# Reading the interface between a minibinder and a thiol-disulfide oxidoreductase

The starting design is a helical minibinder of 88 residues that lays its second and third helices against a thiol-disulfide oxidoreductase from Rhodobacterales. However plausible they look, the structures and binding effects described here are all computed, and none is measured.

Target: MKNNSKPSTTVLFNGDCEICSKEICIYQSYGASEGLPIDFKDINNTDLNSFGLTRDETARQLHVLKNSELFVGVKAFVTLWNEMPKYRFLAKIFSLPGVAKIAQFFYYHVISLYLYKRDIKRLKT

Starting design: PKEEKRERKRELRRIARRLIEAIRRLQASGENGEAMIIKKLLVNAPLFFALYLLMKEDDDDDDDDDDEEEEEDERIMDFAIHSFFRLP

Folding the sequences together gives this model.
Amino acid sequence: MKNNSKPSTTVLFNGDCEICSKEICIYQSYGASEGLPIDFKDINNTDLNSFGLTRDETARQLHVLKNSELFVGVKAFVTLWNEMPKYRFLAKIFSLPGVAKIAQFFYYHVISLYLYKRDIKRLKT
Amino acid sequence: PKEEKRERKRELRRIARRLIEAIRRLQASGENGEAMIIKKLLVNAPLFFALYLLMKEDDDDDDDDDDEEEEEDERIMDFAIHSFFRLP
């Protein structure tokens, strides 16, 4: 008898980042509505040492753990999208080597940097 | 040199606003499917590129004069991120 309650995929997101949490909430709601085995964990309420990670690492880019393998950045998004039928076409596009490389560049230098600057500005009160 | 920088930023914002309008037209069409995802990506990608260039012009000269422009840049970025998460 298989126990289907255990998630096979864990998503580590920054719940203190308003934009991060808002947009990840879309995936969380979809996953819940479809009964998908995806666990969404807020890095600020999670023992990251048990994953071998720091808060800095997990706040800088999205991290996804699947089958004991860690995926970071665009690869993390692709891993997550493959778990969700609605998003599998998007995963196909972003799995292409040229597309993945370009996407990682913009994710790291535009989106992630913007969110990092916004968090720093919030903390400077 | 400061005026050229400000004019380049204004140009980039105009381009970004036109791309936002194009995305909104695609969203309003009600079309779905793989072809629509590609169409939206073809507009969303240049929007992120325009935002990349805006961020580059914004290197260390943080004048307090343009609070409205900073707010607009944040609105553009927030829209771009939000629209990306709505592709499917």

Binder helix 2 covers a hydrophobic surface formed by target F89, I93, F94, F105, F106 and V110. Helix 3 sets I81, F84 and F85 against further nonpolar side chains, while its D78 pairs with target R118 and its H82 and R86 engage target E23. Each candidate is compared with the parent sequence, meaning the best design so far.

## 1. I37Y

Binder I37, in helix 2, rests against target F89. With tyrosine here, the modelled interface deteriorates sharply. The ring reaches target F89 and L90, but neighboring binder I38 loses F89, suggesting that the extra bulk disturbs the local fit.

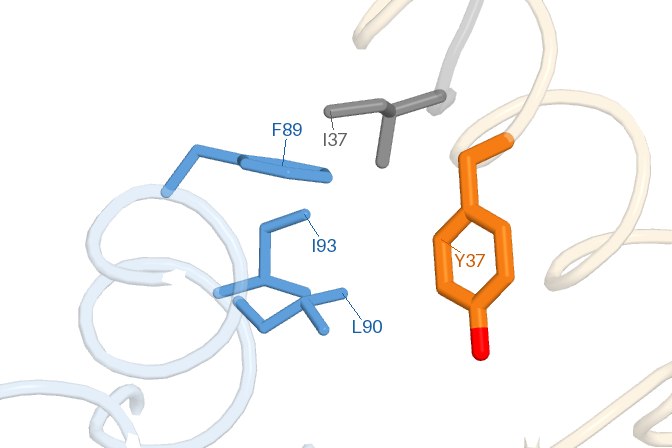
Binder swap I37Y, with the old side chain gray, the new one orange, and target F89, L90 and I93 blue. Dashes in these pictures mark polar contacts in a single prediction; the description keeps to bonds found in a majority of the models.

## 2. H82Y/F85V

In helix 3, binder H82 hydrogen-bonds to target E23, and binder F85 nestles among target E23, Y27 and F77. The double swap is expected to reduce affinity greatly. Tyrosine finds no lasting partner, and valine keeps only E23. Either loss could be responsible.

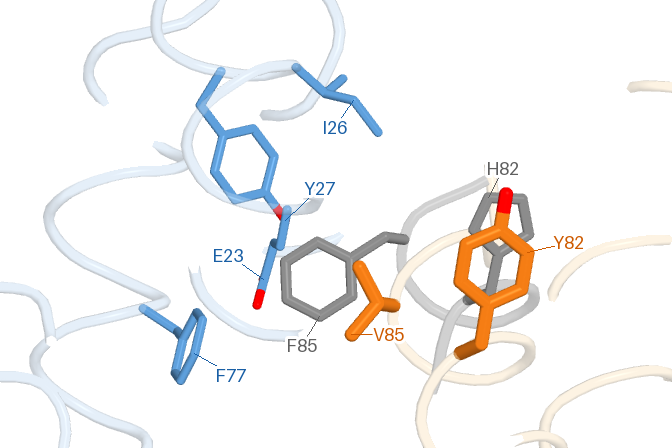
Binder swaps H82Y/F85V beside target E23, I26, Y27 and F77.

## 3. F85N

Binder F85 now changes alone, giving up the ring that meets target Y27 and F77. By the model, this candidate is far less likely to bind. It cannot be placed reliably on the target, probably because a small polar amide substitutes poorly for a ring among aromatic neighbors.

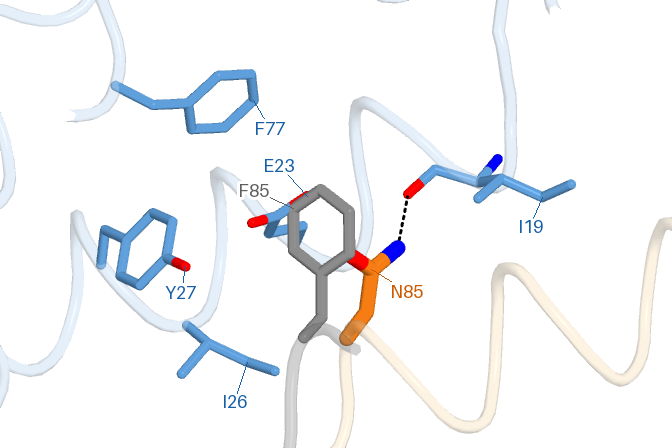
Binder swap F85N with target E23, Y27 and F77.

## 4. E74M

Binder E74, in helix 3, only grazes target Y114. Methionine brings a large drop in expected affinity, and the model settles on no trustworthy arrangement. So faint an original contact does not explain the result.

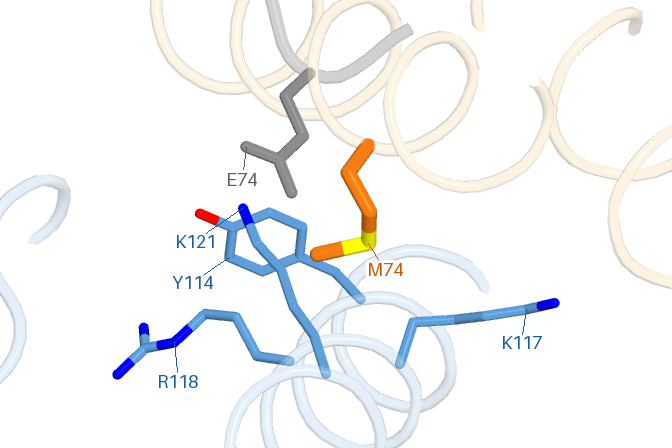
Binder swap E74M with target Y114, K117, R118 and K121.

## 5. F85Y

This swap adds a hydroxyl to binder F85, the ring lying against target E23, Y27 and F77. Binding becomes much less likely in the model, and the docking is uncertain. Aromatic character alone seems insufficient: the site may lack room or a partner for the polar tip.

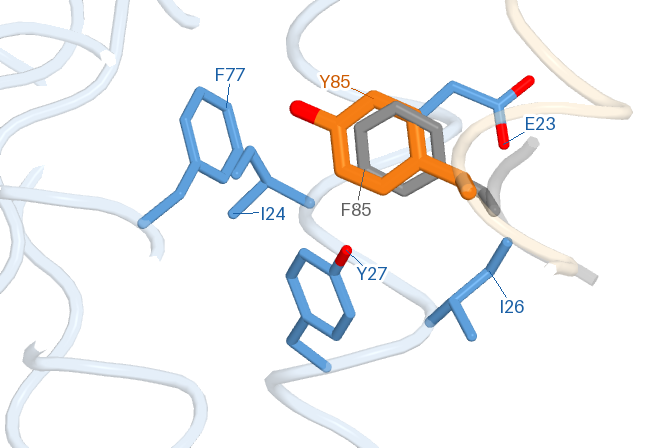
Binder swap F85Y laid onto the earlier design's pose, with target E23, Y27 and F77.

## 6. M55Y

Binder M55, in helix 2, touches target V110 and L113. Predicted affinity is essentially unchanged with tyrosine, so the parent sequence stays. The ring meets target Y114 instead, perhaps trading one patch for another of similar worth.

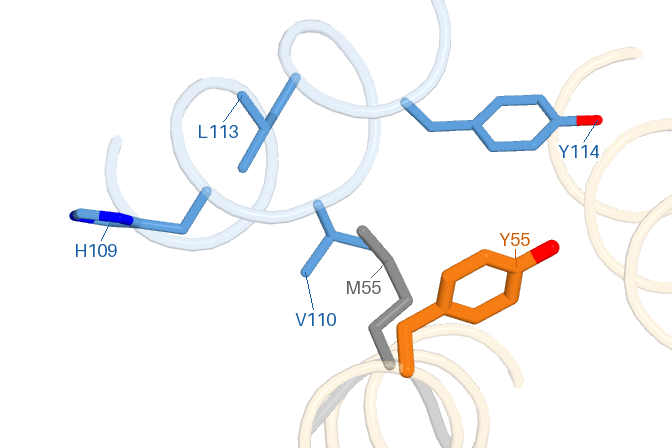
Binder swap M55Y near target H109, V110, L113 and Y114.

## 7. P88A

Binder P88 ends the chain in a loop beside target K86 and Y87. The modelled interface improves, and P88A is carried forward. Alanine keeps only Y87, but binder F48 gains target F106 and V110, and binder F84 gains target F77. Removing proline's constraint may let both helices settle better.

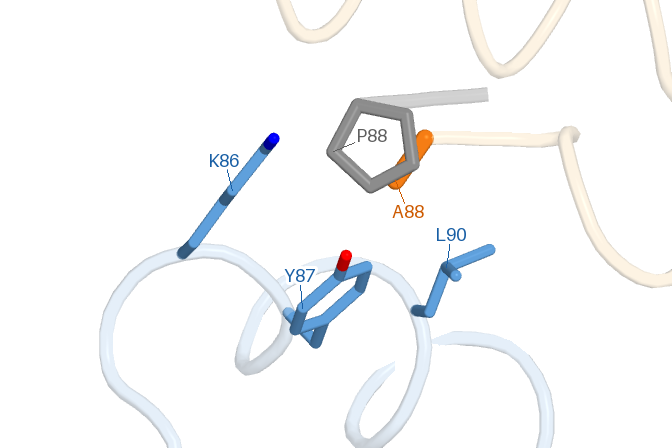
Binder swap P88A beside target K86, Y87 and L90.

## 8. Y52I

From helix 2, binder Y52 spreads across target F105, F106, H109 and V110. Isoleucine is expected to reduce affinity substantially. It retains just F106 and V110, and the salt bridge from binder R86 to target E23 also goes. A short, branched side chain apparently cannot span this broad patch.

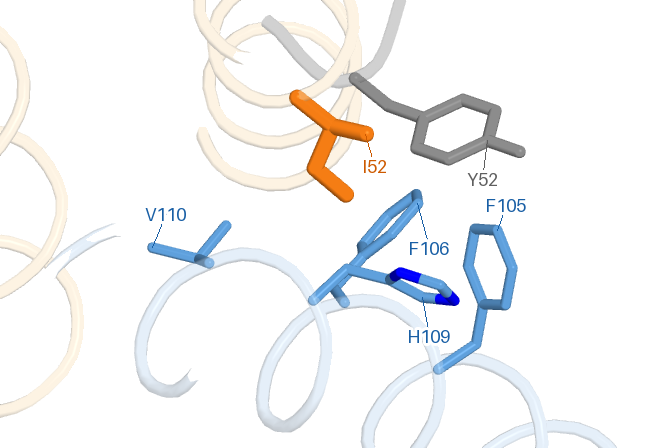
Binder swap Y52I with target F105, F106, H109 and V110.

## 9. E34F

Binder E34, in helix 2, leans on target F89. The phenylalanine candidate is less likely to bind, by the model. Its ring makes no persistent contact, and binder I38 loses F89 too. The geometry presumably suits a flexible side chain better than a rigid ring.

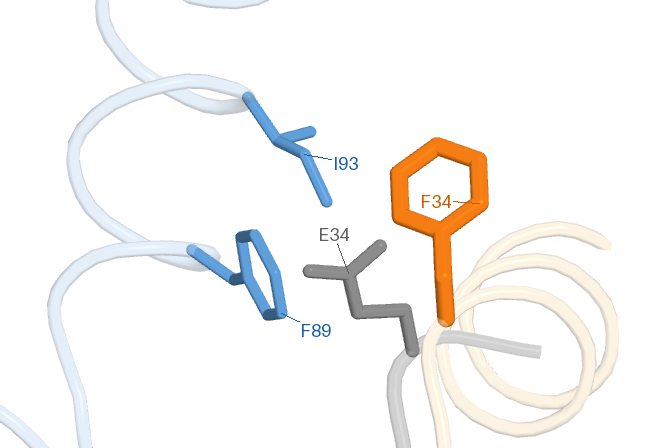
Binder swap E34F near target F89 and I93.

## 10. S29L

Binder S29 lies in helix 1, without a regular partner on the target. Leucine leaves expected affinity about level and is not kept. It too stays clear of the target, which may explain the indifference, although binder F84 and L87 lose target F77 and F94, respectively.

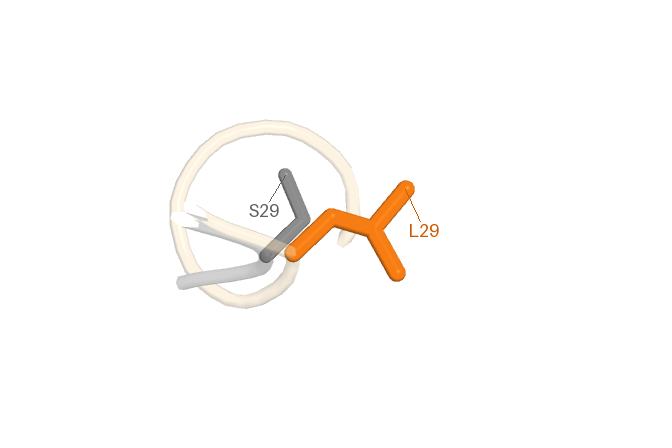
Binder swap S29L, with no target residue close enough to draw.

## 11. M77A

Binder M77, in helix 3, bridges target V110 and Y114. Trimming it to alanine makes the modelled interface deteriorate badly. Alanine reaches only Y114. Binder L51 picks up target V110 and binder M55 picks up Y114, but they probably cannot fill the space methionine leaves.

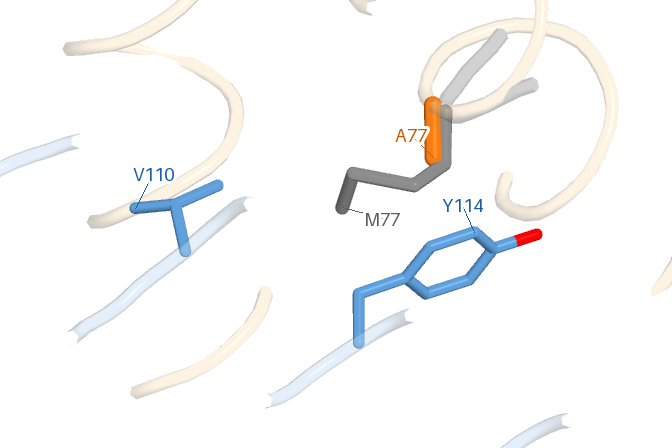
Binder swap M77A beside target V110 and Y114.

## 12. I81F/R86F

In helix 3, binder I81 fits against target I111, Y114 and L115, while binder R86 touches target I26 and forms a salt bridge with target E23. The model finds this candidate far less likely to bind and offers no dependable placement. Crowding at 81 or the lost charge at 86 could contribute, but neither is isolated.

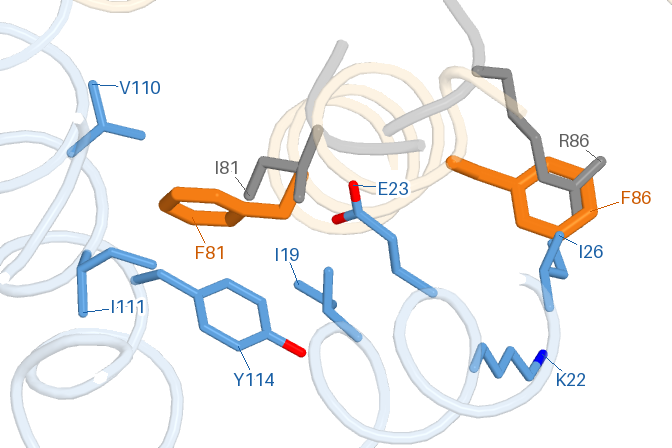
Binder swaps I81F/R86F with target E23, I26, I111 and Y114.

## 13. F85S

Serine replaces binder F85 in its niche among target E23, Y27 and F77. Expected affinity falls steeply. The binder shifts, with serine touching target I26 and making a backbone hydrogen bond to E23, while binder Y52 and M55 lose target V110. The phenyl ring seems to hold even distant contacts in register.

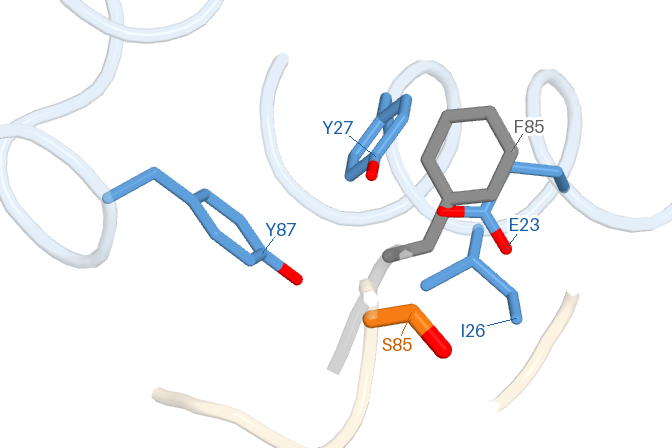
Binder swap F85S, with the old binder laid onto the new pose, near target E23, I26, Y27 and Y87.

## 14. E70A

Binder E70, in helix 3, has no sustained contact with the target. Alanine is expected to enhance affinity, and E70A joins the parent sequence. It makes no contact either, so the interface offers no explanation. It might steady the helix or ease repulsion within this very acidic stretch.

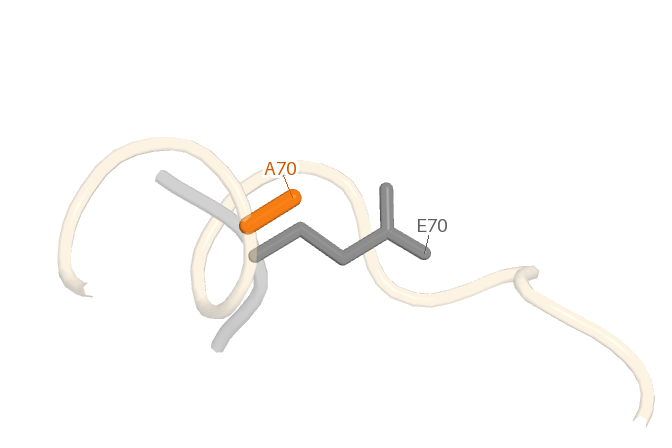
Binder swap E70A, with no target residue near enough to show.

## 15. L41I/R86N

Binder L41, in helix 2, meets target I93 and F94. Binder R86 pairs with target E23 but also sits near the positive charge of target K22. Together the swaps make binding more likely in the model, and both are kept. Isoleucine holds the same partners, asparagine hydrogen-bonds to E23, and binder A88 gains target L90. Relief of repulsion is plausible, as is a snugger fit at 41; the credit cannot be divided.

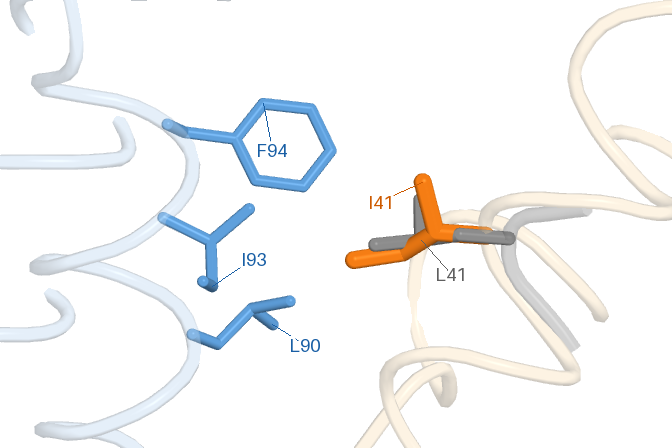
Binder swap L41I beside target L90, I93 and F94.

## 16. F48L/D78K

Binder F48, in helix 2, contacts target F106, V110 and I111. Binder D78, in helix 3, touches target I19, hydrogen-bonds to target Y114 and pairs with target R118. The modelled interface deteriorates severely, leaving no convincing docking. Lysine would probably repel R118 and leucine cover less surface, though their effects are not separated.

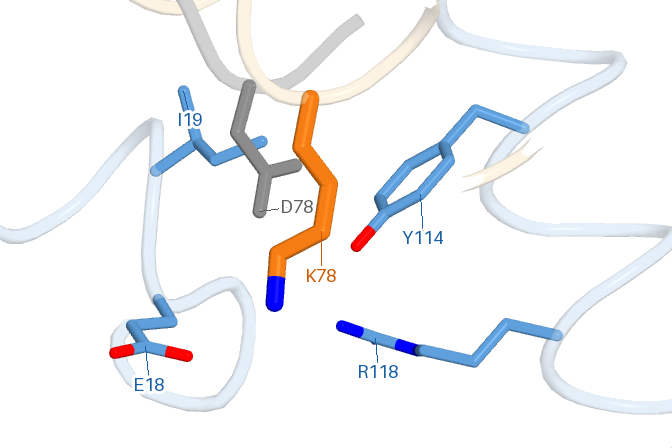
Binder swap D78K with target E18, I19, Y114 and R118.

## 17. S29A/D59E

Binder S29 stands apart from the target, whereas binder D59, in helix 2, forms a salt bridge with target K117. The pair is expected to reduce affinity markedly. Neither new residue holds a contact, and binder H82 no longer lies snugly against target E23. The lost bridge is the likelier cause, since position 29 tolerates leucine, but D59E is not tested alone.

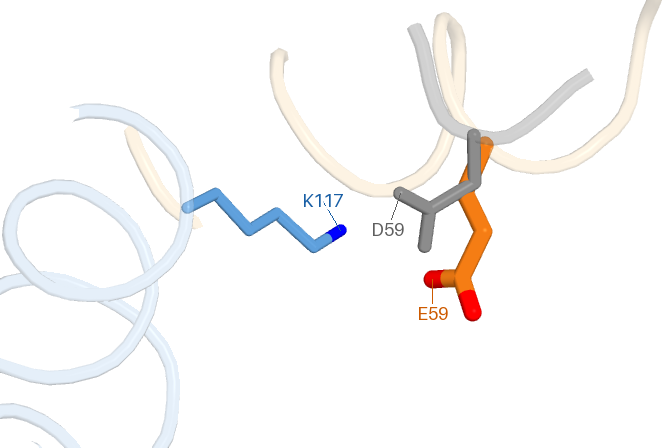
Binder swap D59E near target K117.

## What the target wants

The best design carries L41I/E70A/R86N/P88A. Its interface is confidently predicted, and by the model it is far more likely to bind than the start.

Final design: PKEEKRERKRELRRIARRLIEAIRRLQASGENGEAMIIKKILVNAPLFFALYLLMKEDDDDDDDDDDEEAEEDERIMDFAIHSFFNLA

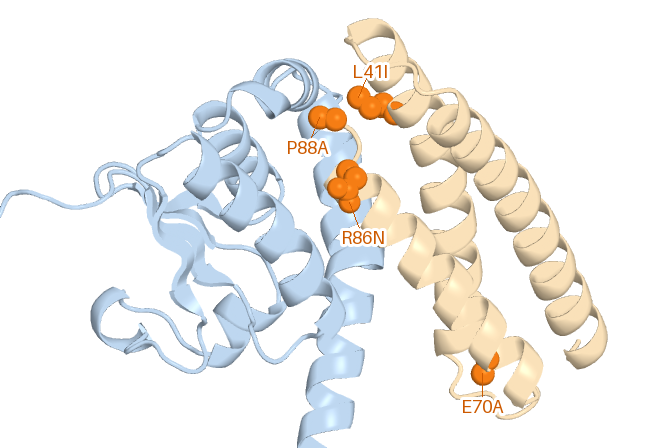
The whole final complex, with the target pale blue, the binder pale orange, and side chains that differ from the start as orange spheres.

The predictions favor a broad, closely fitted hydrophobic face. The clearest preference is for phenylalanine at binder position 85, against target Y27 and F77, where asparagine, serine and even tyrosine fare far worse. Single swaps also support isoleucine at 37, a broad ring at 52 and a long nonpolar side chain at 77. Binder I41, F48, I81 and F84 extend that face, although none is varied alone, and position 55 accepts methionine or tyrosine.

Around this core, the favored design keeps binder D78 opposite target R118 and binder D59 opposite target K117, with binder H82 and N86 hydrogen-bonding to target E23. These preferences rest on paired swaps and are less certain. Alanine is favored at binder positions 70 and 88.

The predictions argue against adding rings beside target F89, shrinking the hydrophobic anchors or disturbing the aspartate salt bridges. They also caution against treating a lightly engaged residue, such as binder E74, as free to change.